Engineer: The target is a bacterial flavin reductase, with this sequence: MVKATDFKNAMSFLSSAVNVVTTMGDAGRHGFTASAVCSVTDTPPTLLVCMNKSSRSHLSFLENKVLCVNVLNAEQEHLANSFASSKLSSDERFKLAEWGALETGAPILKNALVSFDCEISQIQEVGTHTIFICPIVAIQKNQQDQALVYFNRHYHQVGETVFV

The starting binder is a nanobody: QWQLVESGGGLVQAGGSLRLSCTASGRSDDTHFMGWYRQTAGNEREWVAFIWKSGFTAYADSVKGRFTISRDNAKNTVYLQMNSLKPEDTAVYYCARKYFDDRLFRLYPYWGQGTPVTVSS

This is the structural model for those sequences.
Amino acid sequence: MVKATDFKNAMSFLSSAVNVVTTMGDAGRHGFTASAVCSVTDTPPTLLVCMNKSSRSHLSFLENKVLCVNVLNAEQEHLANSFASSKLSSDERFKLAEWGALETGAPILKNALVSFDCEISQIQEVGTHTIFICPIVAIQKNQQDQALVYFNRHYHQVGETVFV
Amino acid sequence: QWQLVESGGGLVQAGGSLRLSCTASGRSDDTHFMGWYRQTAGNEREWVAFIWKSGFTAYADSVKGRFTISRDNAKNTVYLQMNSLKPEDTAVYYCARKYFDDRLFRLYPYWGQGTPVTVSS
């Protein structure tokens, strides 16, 4: 049996994009920082998002039924930290940036690297987490070209091409 | 069964006001949200204002403080009060109704026909 500490230590070496995942609807405006986002298929275009069920906004995502995955650019570490902090209210988190919308009403982060505007079509619970299956209904790509990456418990900037 | 009927567009001088209306026929309690988009020639539709059944609202930055979205649930009608109009607000304004079908797990957009608004300088 793998110990939880061994799992967490090993997973810290699985480099991942850093995202702010947002929702808006009758349950209000909410967001959280996530690295557990993955492409599922392109037919139809679909991603997944994993969310901890203990998050204070988990029910709001279920009730709103839409989300946006905002992939952070290299200069947006402060947003990653803020949307992970239990000390900030939703309104305090959202004040730290400018937000728009596309099709679902889920908040679109201005100057994100890219934003994926999604419906939530399926939900699977696995232990402490929910997997959201999210068909993509709109995409906004901005001019930024450097990504924020989480690896070995630190944030990194990625996007500079090494000489080829 | 469900239709969107828009009204209230027209020609207005800069600094003036218009009130757009959008009435939805059919089942109002299954609407996820309603709102307004606008479109200029050669461009994609852009969002203007949304209103959720709960009463939450959202506004594009270009219209905050000048436009107010509201709804009358008894009349199944959404309004857009447009004040301090500018020439750049000239567009065709579309009412949208977004409906989430729980059986299909899809958000369906229904559009009005559009109502032109022209703001002269």
């Amino acid at each position: 049996m793998v110990k939880a500490t061994d799992f967490k230590n090993a997973m810290s070496f699985l480099s991942s994009a850093v995202n702010v995942v947002t929702t808006m609807g009758d349950a209000g405006r909410h967001g959280f920082t996530a690295s557990a986002v993955c492409s599922v298929t392109d037919t139809p275009p679909t991603l997944l998002v994993c969310m901890n069920k203990s998050s204070r906004s988990h029910l709001s995502f279920l009730e709103n039924k839409v989300l946006c995955v905002n992939v952070l650019n290299a200069e947006q570490e402060h947003l990653a930290n803020s949307f992970a902090s239990s000390k900030l209210s939703s309104d305090e988190r959202f004040k730290l940036a400018e937000w728009g919308a596309l099709e679902t009403g889920a908040p679109i982060l201005k100057n994100a690297l890219v934003s994926f505007d999604c419906e939530i079509s399926q939900i699977q619970e696995v232990g402490t987490h929910t997997i959201f299956i999210c068909p993509i209904v709109a995409i906004q790509k901005n001019q930024q070209d450097q990504a924020l990456v989480y690896f070995n418990r630190h944030y990194h900037q990625v996007g500079e091409t090494v000489f080829v | 069964q469900w239709q969107l009927v828009e009204s209230g567009g027209g020609l207005v001088q800069a600094g003036g006001s218009l009130r757009l209306s959008c009435t939805a026929s059919g089942r109002s309690d299954d609407t996820h949200f309603m709102g307004w988009y606008r479109q200029t020639a050669g461009n994609e539709r852009e969002w203007v204002a949304f209103i959720w059944k709960s009463g939450f609202t959202a506004y594009a930055d270009s219209v905050k403080g000048r436009f107010t979205i509201s709804r009358d649930n008894a009349k199944n009608t959404v309004y857009l009060q447009m004040n301090s109009l500018k020439p750049e607000d000239t567009a065709v304004y579309y009412c949208a109704r977004k409906y989430f079908d729980d059986r299909l797990f899809r958000l369906y957009p229904y559009w009005g026909q559009g109502t032109p608004v022209t703001v002269s300088s």

Where do they meet?

Analyst: The site centres on two target stretches, M24 to G28 and E98 to G105, and extends to N64, K65, K110 and the strand from E119 to S121. All three of the binder's CDR loops take part, along with some framework residues. Numbering runs sequentially along each chain, without an antibody scheme. All structures and outcomes here come from comparing computed models, not from measurement.

Engineer: The first round is K53E, in the binder's CDR2, where K53 hydrogen-bonds through its backbone to target D26. Would this tighten or loosen the grip?

Analyst: Loosen it greatly, the prediction says, and no reliable binding pose emerges. Swapping a positive charge for a negative one probably repels D26.

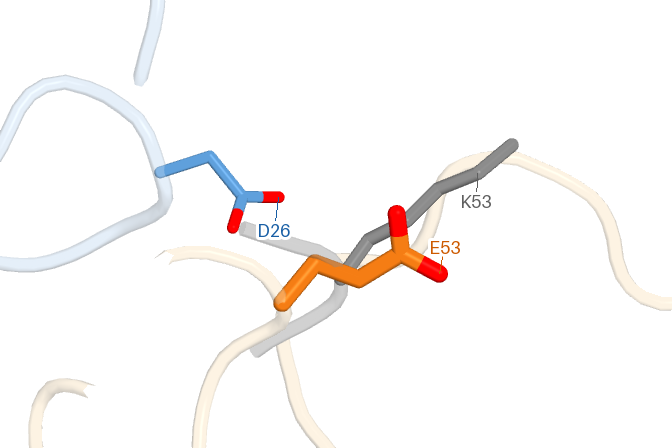
Close-up of K53E near target D26, with the old side chain gray, the new one orange and the target blue. The close-ups each come from a single predicted structure, whose polar contacts are dashed; some don't hold up in repeat predictions, and the text doesn't count them.

Engineer: Binder F50, also in CDR2, rests against target A101 and G105. Does F50N reduce affinity?

Analyst: Yes, predicted affinity falls sharply, and the binder's placement becomes uncertain. Those small target residues likely offer a surface that suits a flat ring better than a short polar amide.

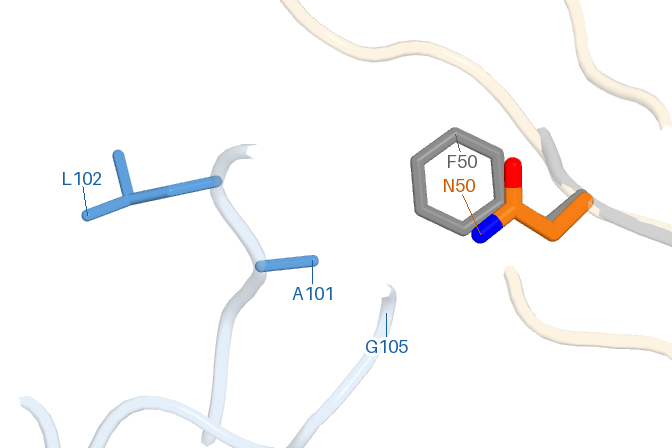
F50N overlaid on the earlier pose, with target A101, L102 and G105.

Engineer: In CDR3, L107 lies against target T104 and E119, and its backbone hydrogen-bonds to E119. Is L107T a better binder, a worse one or equivalent?

Analyst: A far worse binder, as modelled, with no dependable pose. Threonine is shorter and more polar, so it may leave leucine's space unfilled.

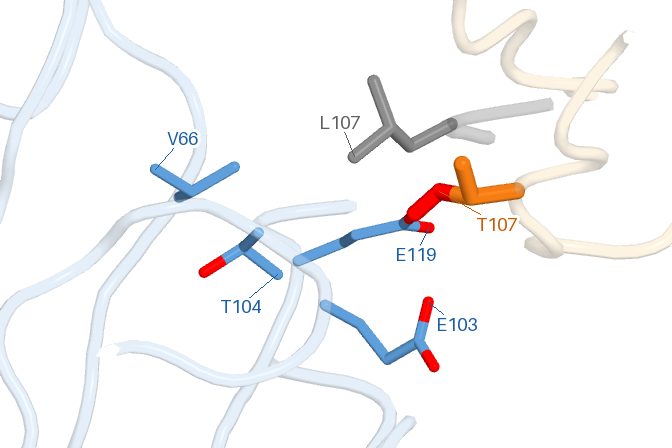
L107T with target V66, E103, T104 and E119.

Engineer: W52 in CDR2 covers target M24, G25 and G105. Does binding get worse or better with W52L?

Analyst: Much worse, by prediction, and no convincing complex forms. Glycines leave their backbone open to a broad ring, and leucine probably cannot span both target stretches as tryptophan does.

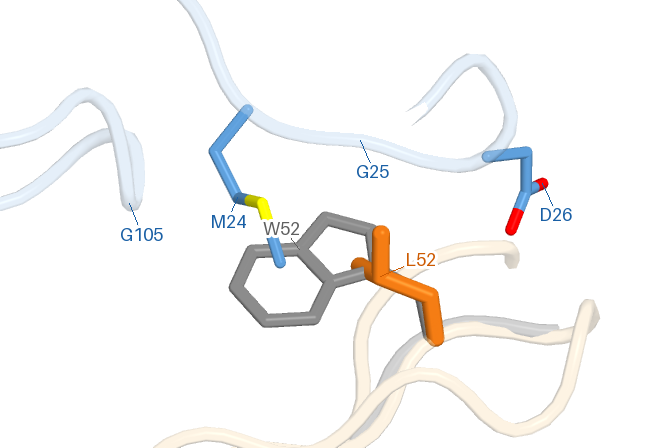
W52L overlaid on the earlier pose, with target M24, G25, D26 and G105.

Engineer: F105 in CDR3 touches target S121. Is F105N enhancing, neutral or detrimental?

Analyst: Neutral for computed affinity. Asparagine still touches S121 and adds a hydrogen bond to its backbone, so the ring seems dispensable. The starting sequence remains the best design so far.

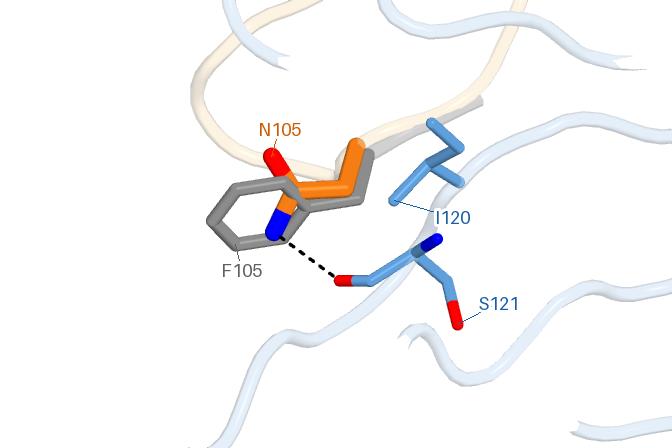
F105N with target I120 and S121.

Engineer: Binder F100, in CDR3, leans on target K65. Would F100D tighten or loosen the grip?

Analyst: Loosen it severely in the model, leaving the pose unresolved. An acid beside lysine sounds attractive, but lysine also has a long hydrocarbon stem, which the ring probably covers and aspartate cannot.

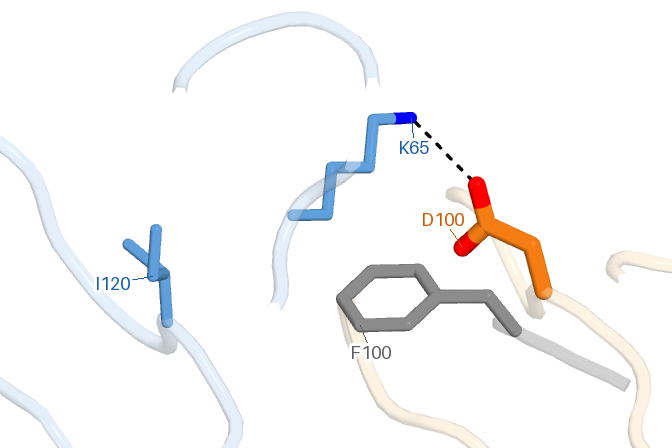
F100D with target K65 and I120.

Engineer: F33 in CDR1 sits against target T104. Does F33N reduce affinity?

Analyst: Yes, a large drop is predicted, and the binder cannot be placed with confidence. An amide here may give up water without finding hydrogen-bond partners in return.

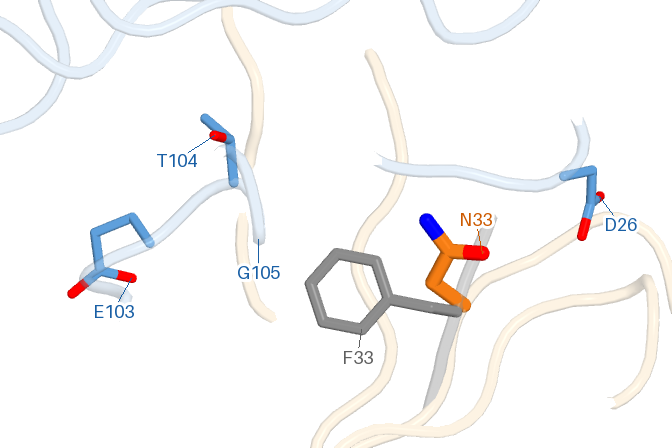
F33N overlaid on the earlier pose, with target D26, E103, T104 and G105.

Engineer: Back to binder F105, whose ring meets target S121. Is F105A better, worse or equivalent?

Analyst: A better binder, by prediction, so F105A is carried forward. Alanine keeps the S121 contact, while framework W47 loses its hydrogen bond to the backbone of target A101. A methyl group appears sufficient here, though the contacts don't explain the gain.

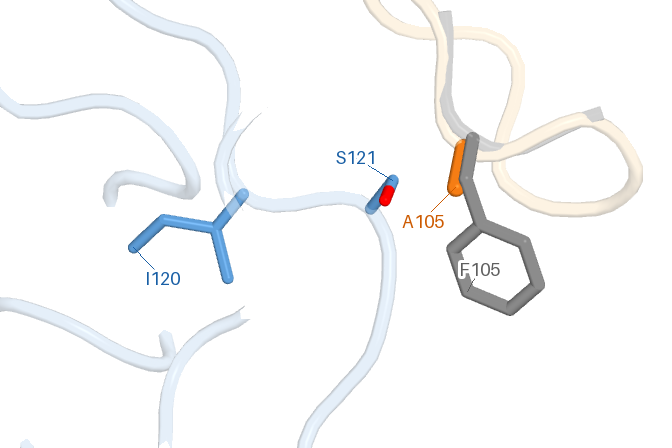
F105A with target I120 and S121.

Engineer: D29 in CDR1 has no consistent contact with the target. Does binding get worse or better with D29S?

Analyst: Worse, the model suggests. Serine makes no lasting contact either, and binder W47 regains its bond to target A101. The contacts offer no clear cause, though an effect on CDR1's shape is possible. D29 stays.

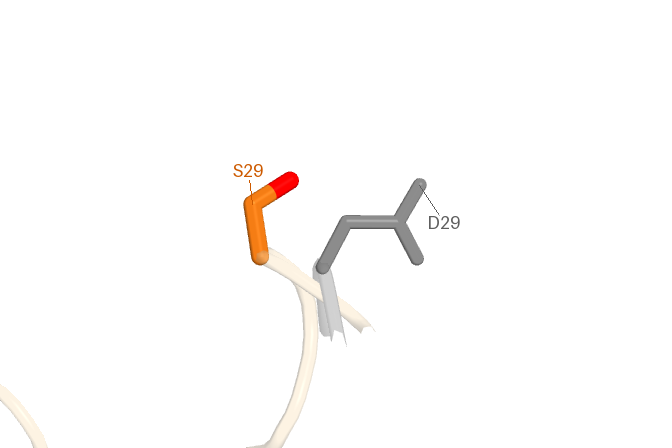
D29S with the earlier binder overlaid on the variant's pose and no target residue drawn.

Engineer: In the best design so far, binder F33 contacts both T104 and G105 of the target. How would you classify F33L?

Analyst: Enhancing for predicted affinity, so it joins F105A. Leucine only grazes those two residues, so added contact isn't the explanation. Perhaps it keeps the position hydrophobic while letting its neighbours settle more comfortably.

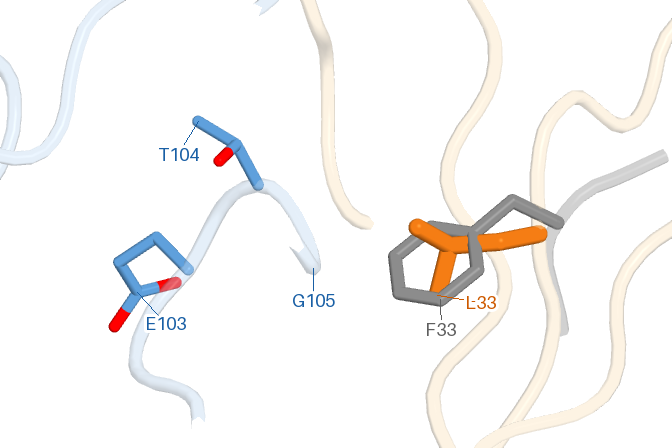
F33L with target E103, T104 and G105.

Engineer: Binder L107 still nestles against target T104 and E119, with its backbone bond to E119. Would L107N tighten or loosen the grip?

Analyst: Loosen it greatly, as computed. The binder adopts a different pose, in which N107 has no stable target contact. Losing leucine's nonpolar bulk may remove an anchor for CDR3.

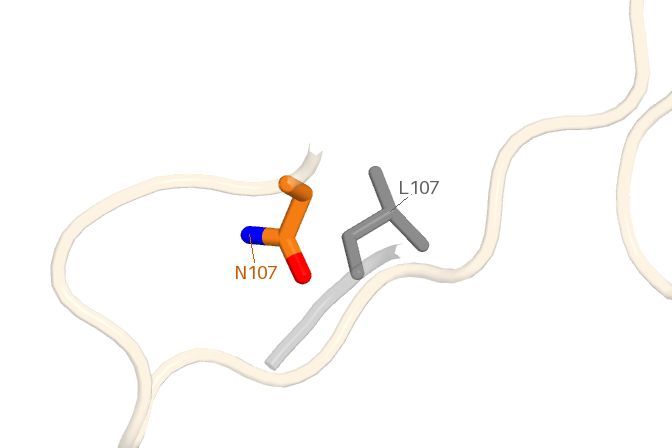
L107N with the earlier binder overlaid on the variant's pose and no target residue drawn.

Engineer: F100W changes the binder ring that lies on target K65. Does this mutation reduce affinity?

Analyst: No, predicted affinity increases, and F100W is kept. Tryptophan holds on to K65 and also reaches target E119. The larger ring probably helps by bridging the two, which fits the poor showing of the small aspartate.

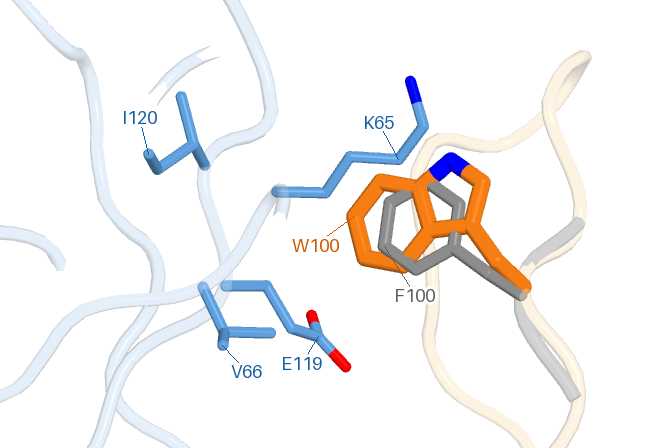
F100W with target K65, V66, E119 and I120.

Engineer: Binder L33 just brushes target T104 and G105. Is L33V better, worse or equivalent?

Analyst: Far worse in the prediction, with no trustworthy pose. Hydrophobicity alone seems insufficient. Phenylalanine and leucine both extend nonpolar bulk farther from the backbone than valine does, so reach or branching may matter.

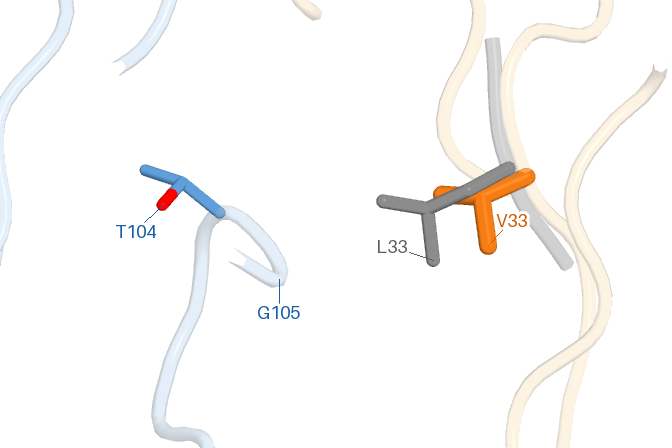
L33V overlaid on the earlier pose, with target T104 and G105.

Engineer: Binder K53 has that backbone hydrogen bond to target D26. Does binding get worse or better with K53D?

Analyst: Worse, as modelled. The bond survives, and binder H32 gains one to the backbone of target N64, but D53 puts a negative charge close to D26. Repulsion would account for both acidic mutations here.

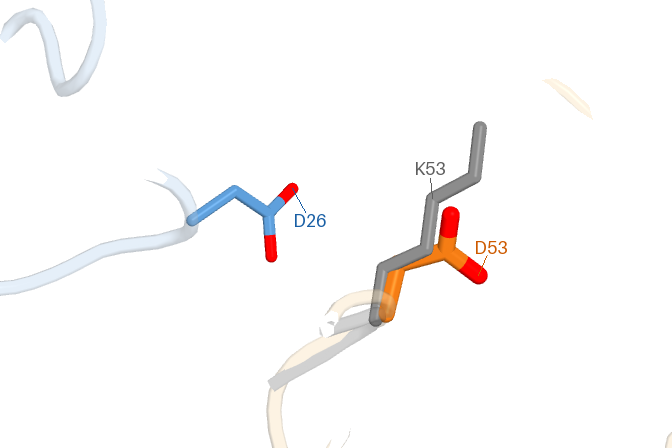
K53D with target D26.

Engineer: Binder W52 spans target M24, G25 and G105. Is W52F enhancing, neutral or detrimental?

Analyst: Strongly detrimental to computed affinity, although phenylalanine touches the same residues. Binder K53 trades its hydrogen bond to target D26 for simple contact, and S54 loses its side-chain bond and packing there. Binder H32 gains contact with target V66 and a bond to the T104 backbone. The smaller ring seems to shift the binder and disturb CDR2's hold on D26.

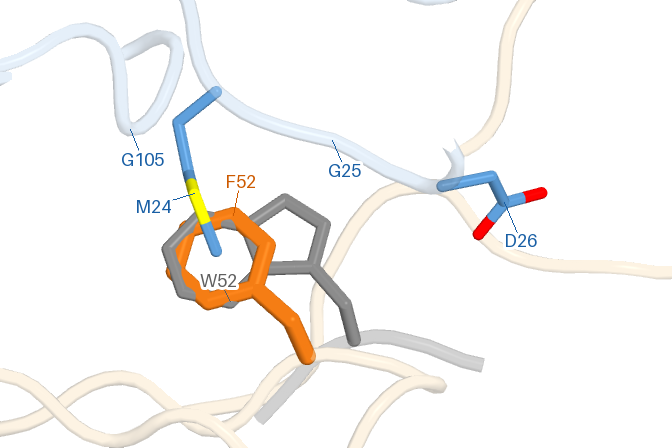
W52F with target M24, G25, D26 and G105.

Engineer: L107S replaces the binder leucine lying on target T104 and E119. Would it tighten or loosen the grip?

Analyst: Loosen it a great deal, by prediction. Serine keeps the backbone hydrogen bond to E119 but loses the packing against both residues. Together with threonine and asparagine, it suggests that leucine's side chain is needed as well as that bond.

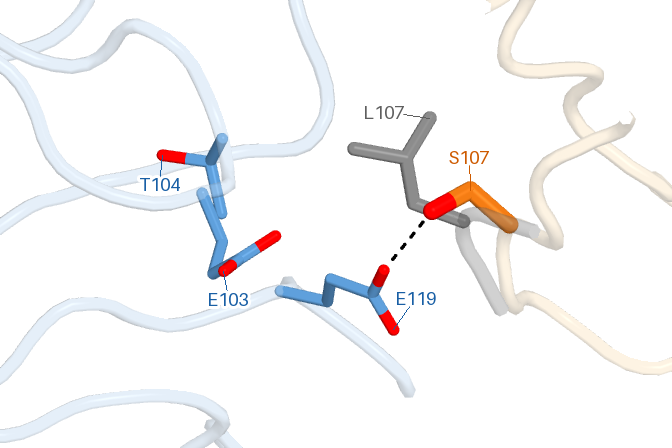
L107S with target E103, T104 and E119.

Engineer: Binder A105 touches target S121. Does A105H reduce affinity?

Analyst: No, predicted affinity seems steady. Histidine keeps the contact and hydrogen-bonds to the S121 backbone, as asparagine does. That bond may merely replace one to water. A105 stays.

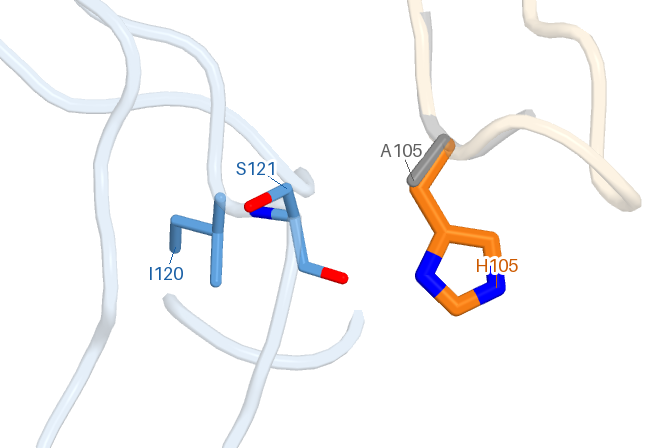
A105H with target I120 and S121.

Engineer: Which design ranks highest overall?

Analyst: The one carrying F33L, F100W and F105A. It is predicted to bind far better than the start, with a confidently modelled interface. Its sequence is: QWQLVESGGGLVQAGGSLRLSCTASGRSDDTHLMGWYRQTAGNEREWVAFIWKSGFTAYADSVKGRFTISRDNAKNTVYLQMNSLKPEDTAVYYCARKYWDDRLARLYPYWGQGTPVTVSS

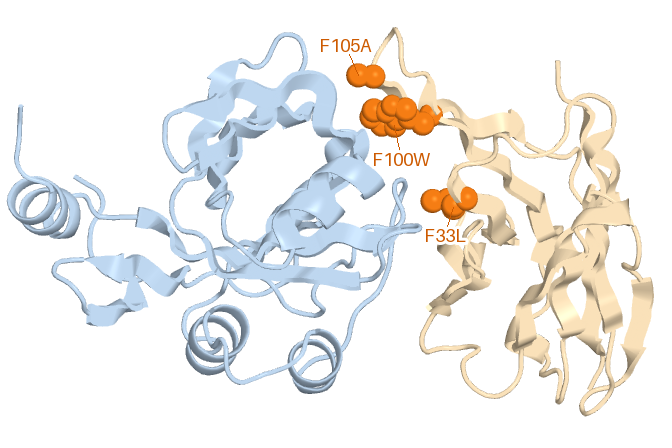
The whole final complex, with the target pale blue, the binder pale orange and side chains that differ from the start as orange spheres.

Engineer: So what does this target want from a binder?

Analyst: The predictions favor well-fitted aromatic and nonpolar side chains, even against charged target residues. In CDR2, that means F50 over target A101 and G105, and the full W52 ring across M24, G25 and G105. In CDR3, it means W100 against target K65 and E119, and L107 against T104 and E119. Leucine does best of the residues tried at binder position 33. Position 105 is tolerant: alanine suffices, and an added hydrogen bond brings no evident gain.

Around that core, binder K53 and S54 hydrogen-bond to target D26, binder Y37 bonds to the backbone of target L102, and binder K98 forms a salt bridge with target E103, while binder W47 and F56 add packing. Of these, only K53 is varied, so the others' importance is untested.

The predictions argue against acids at binder position 53, smaller or polar replacements at 50, 52, 100 and 107, and valine or asparagine at 33. They also favor keeping binder D29, so a residue with no regular target contact is not necessarily free to change.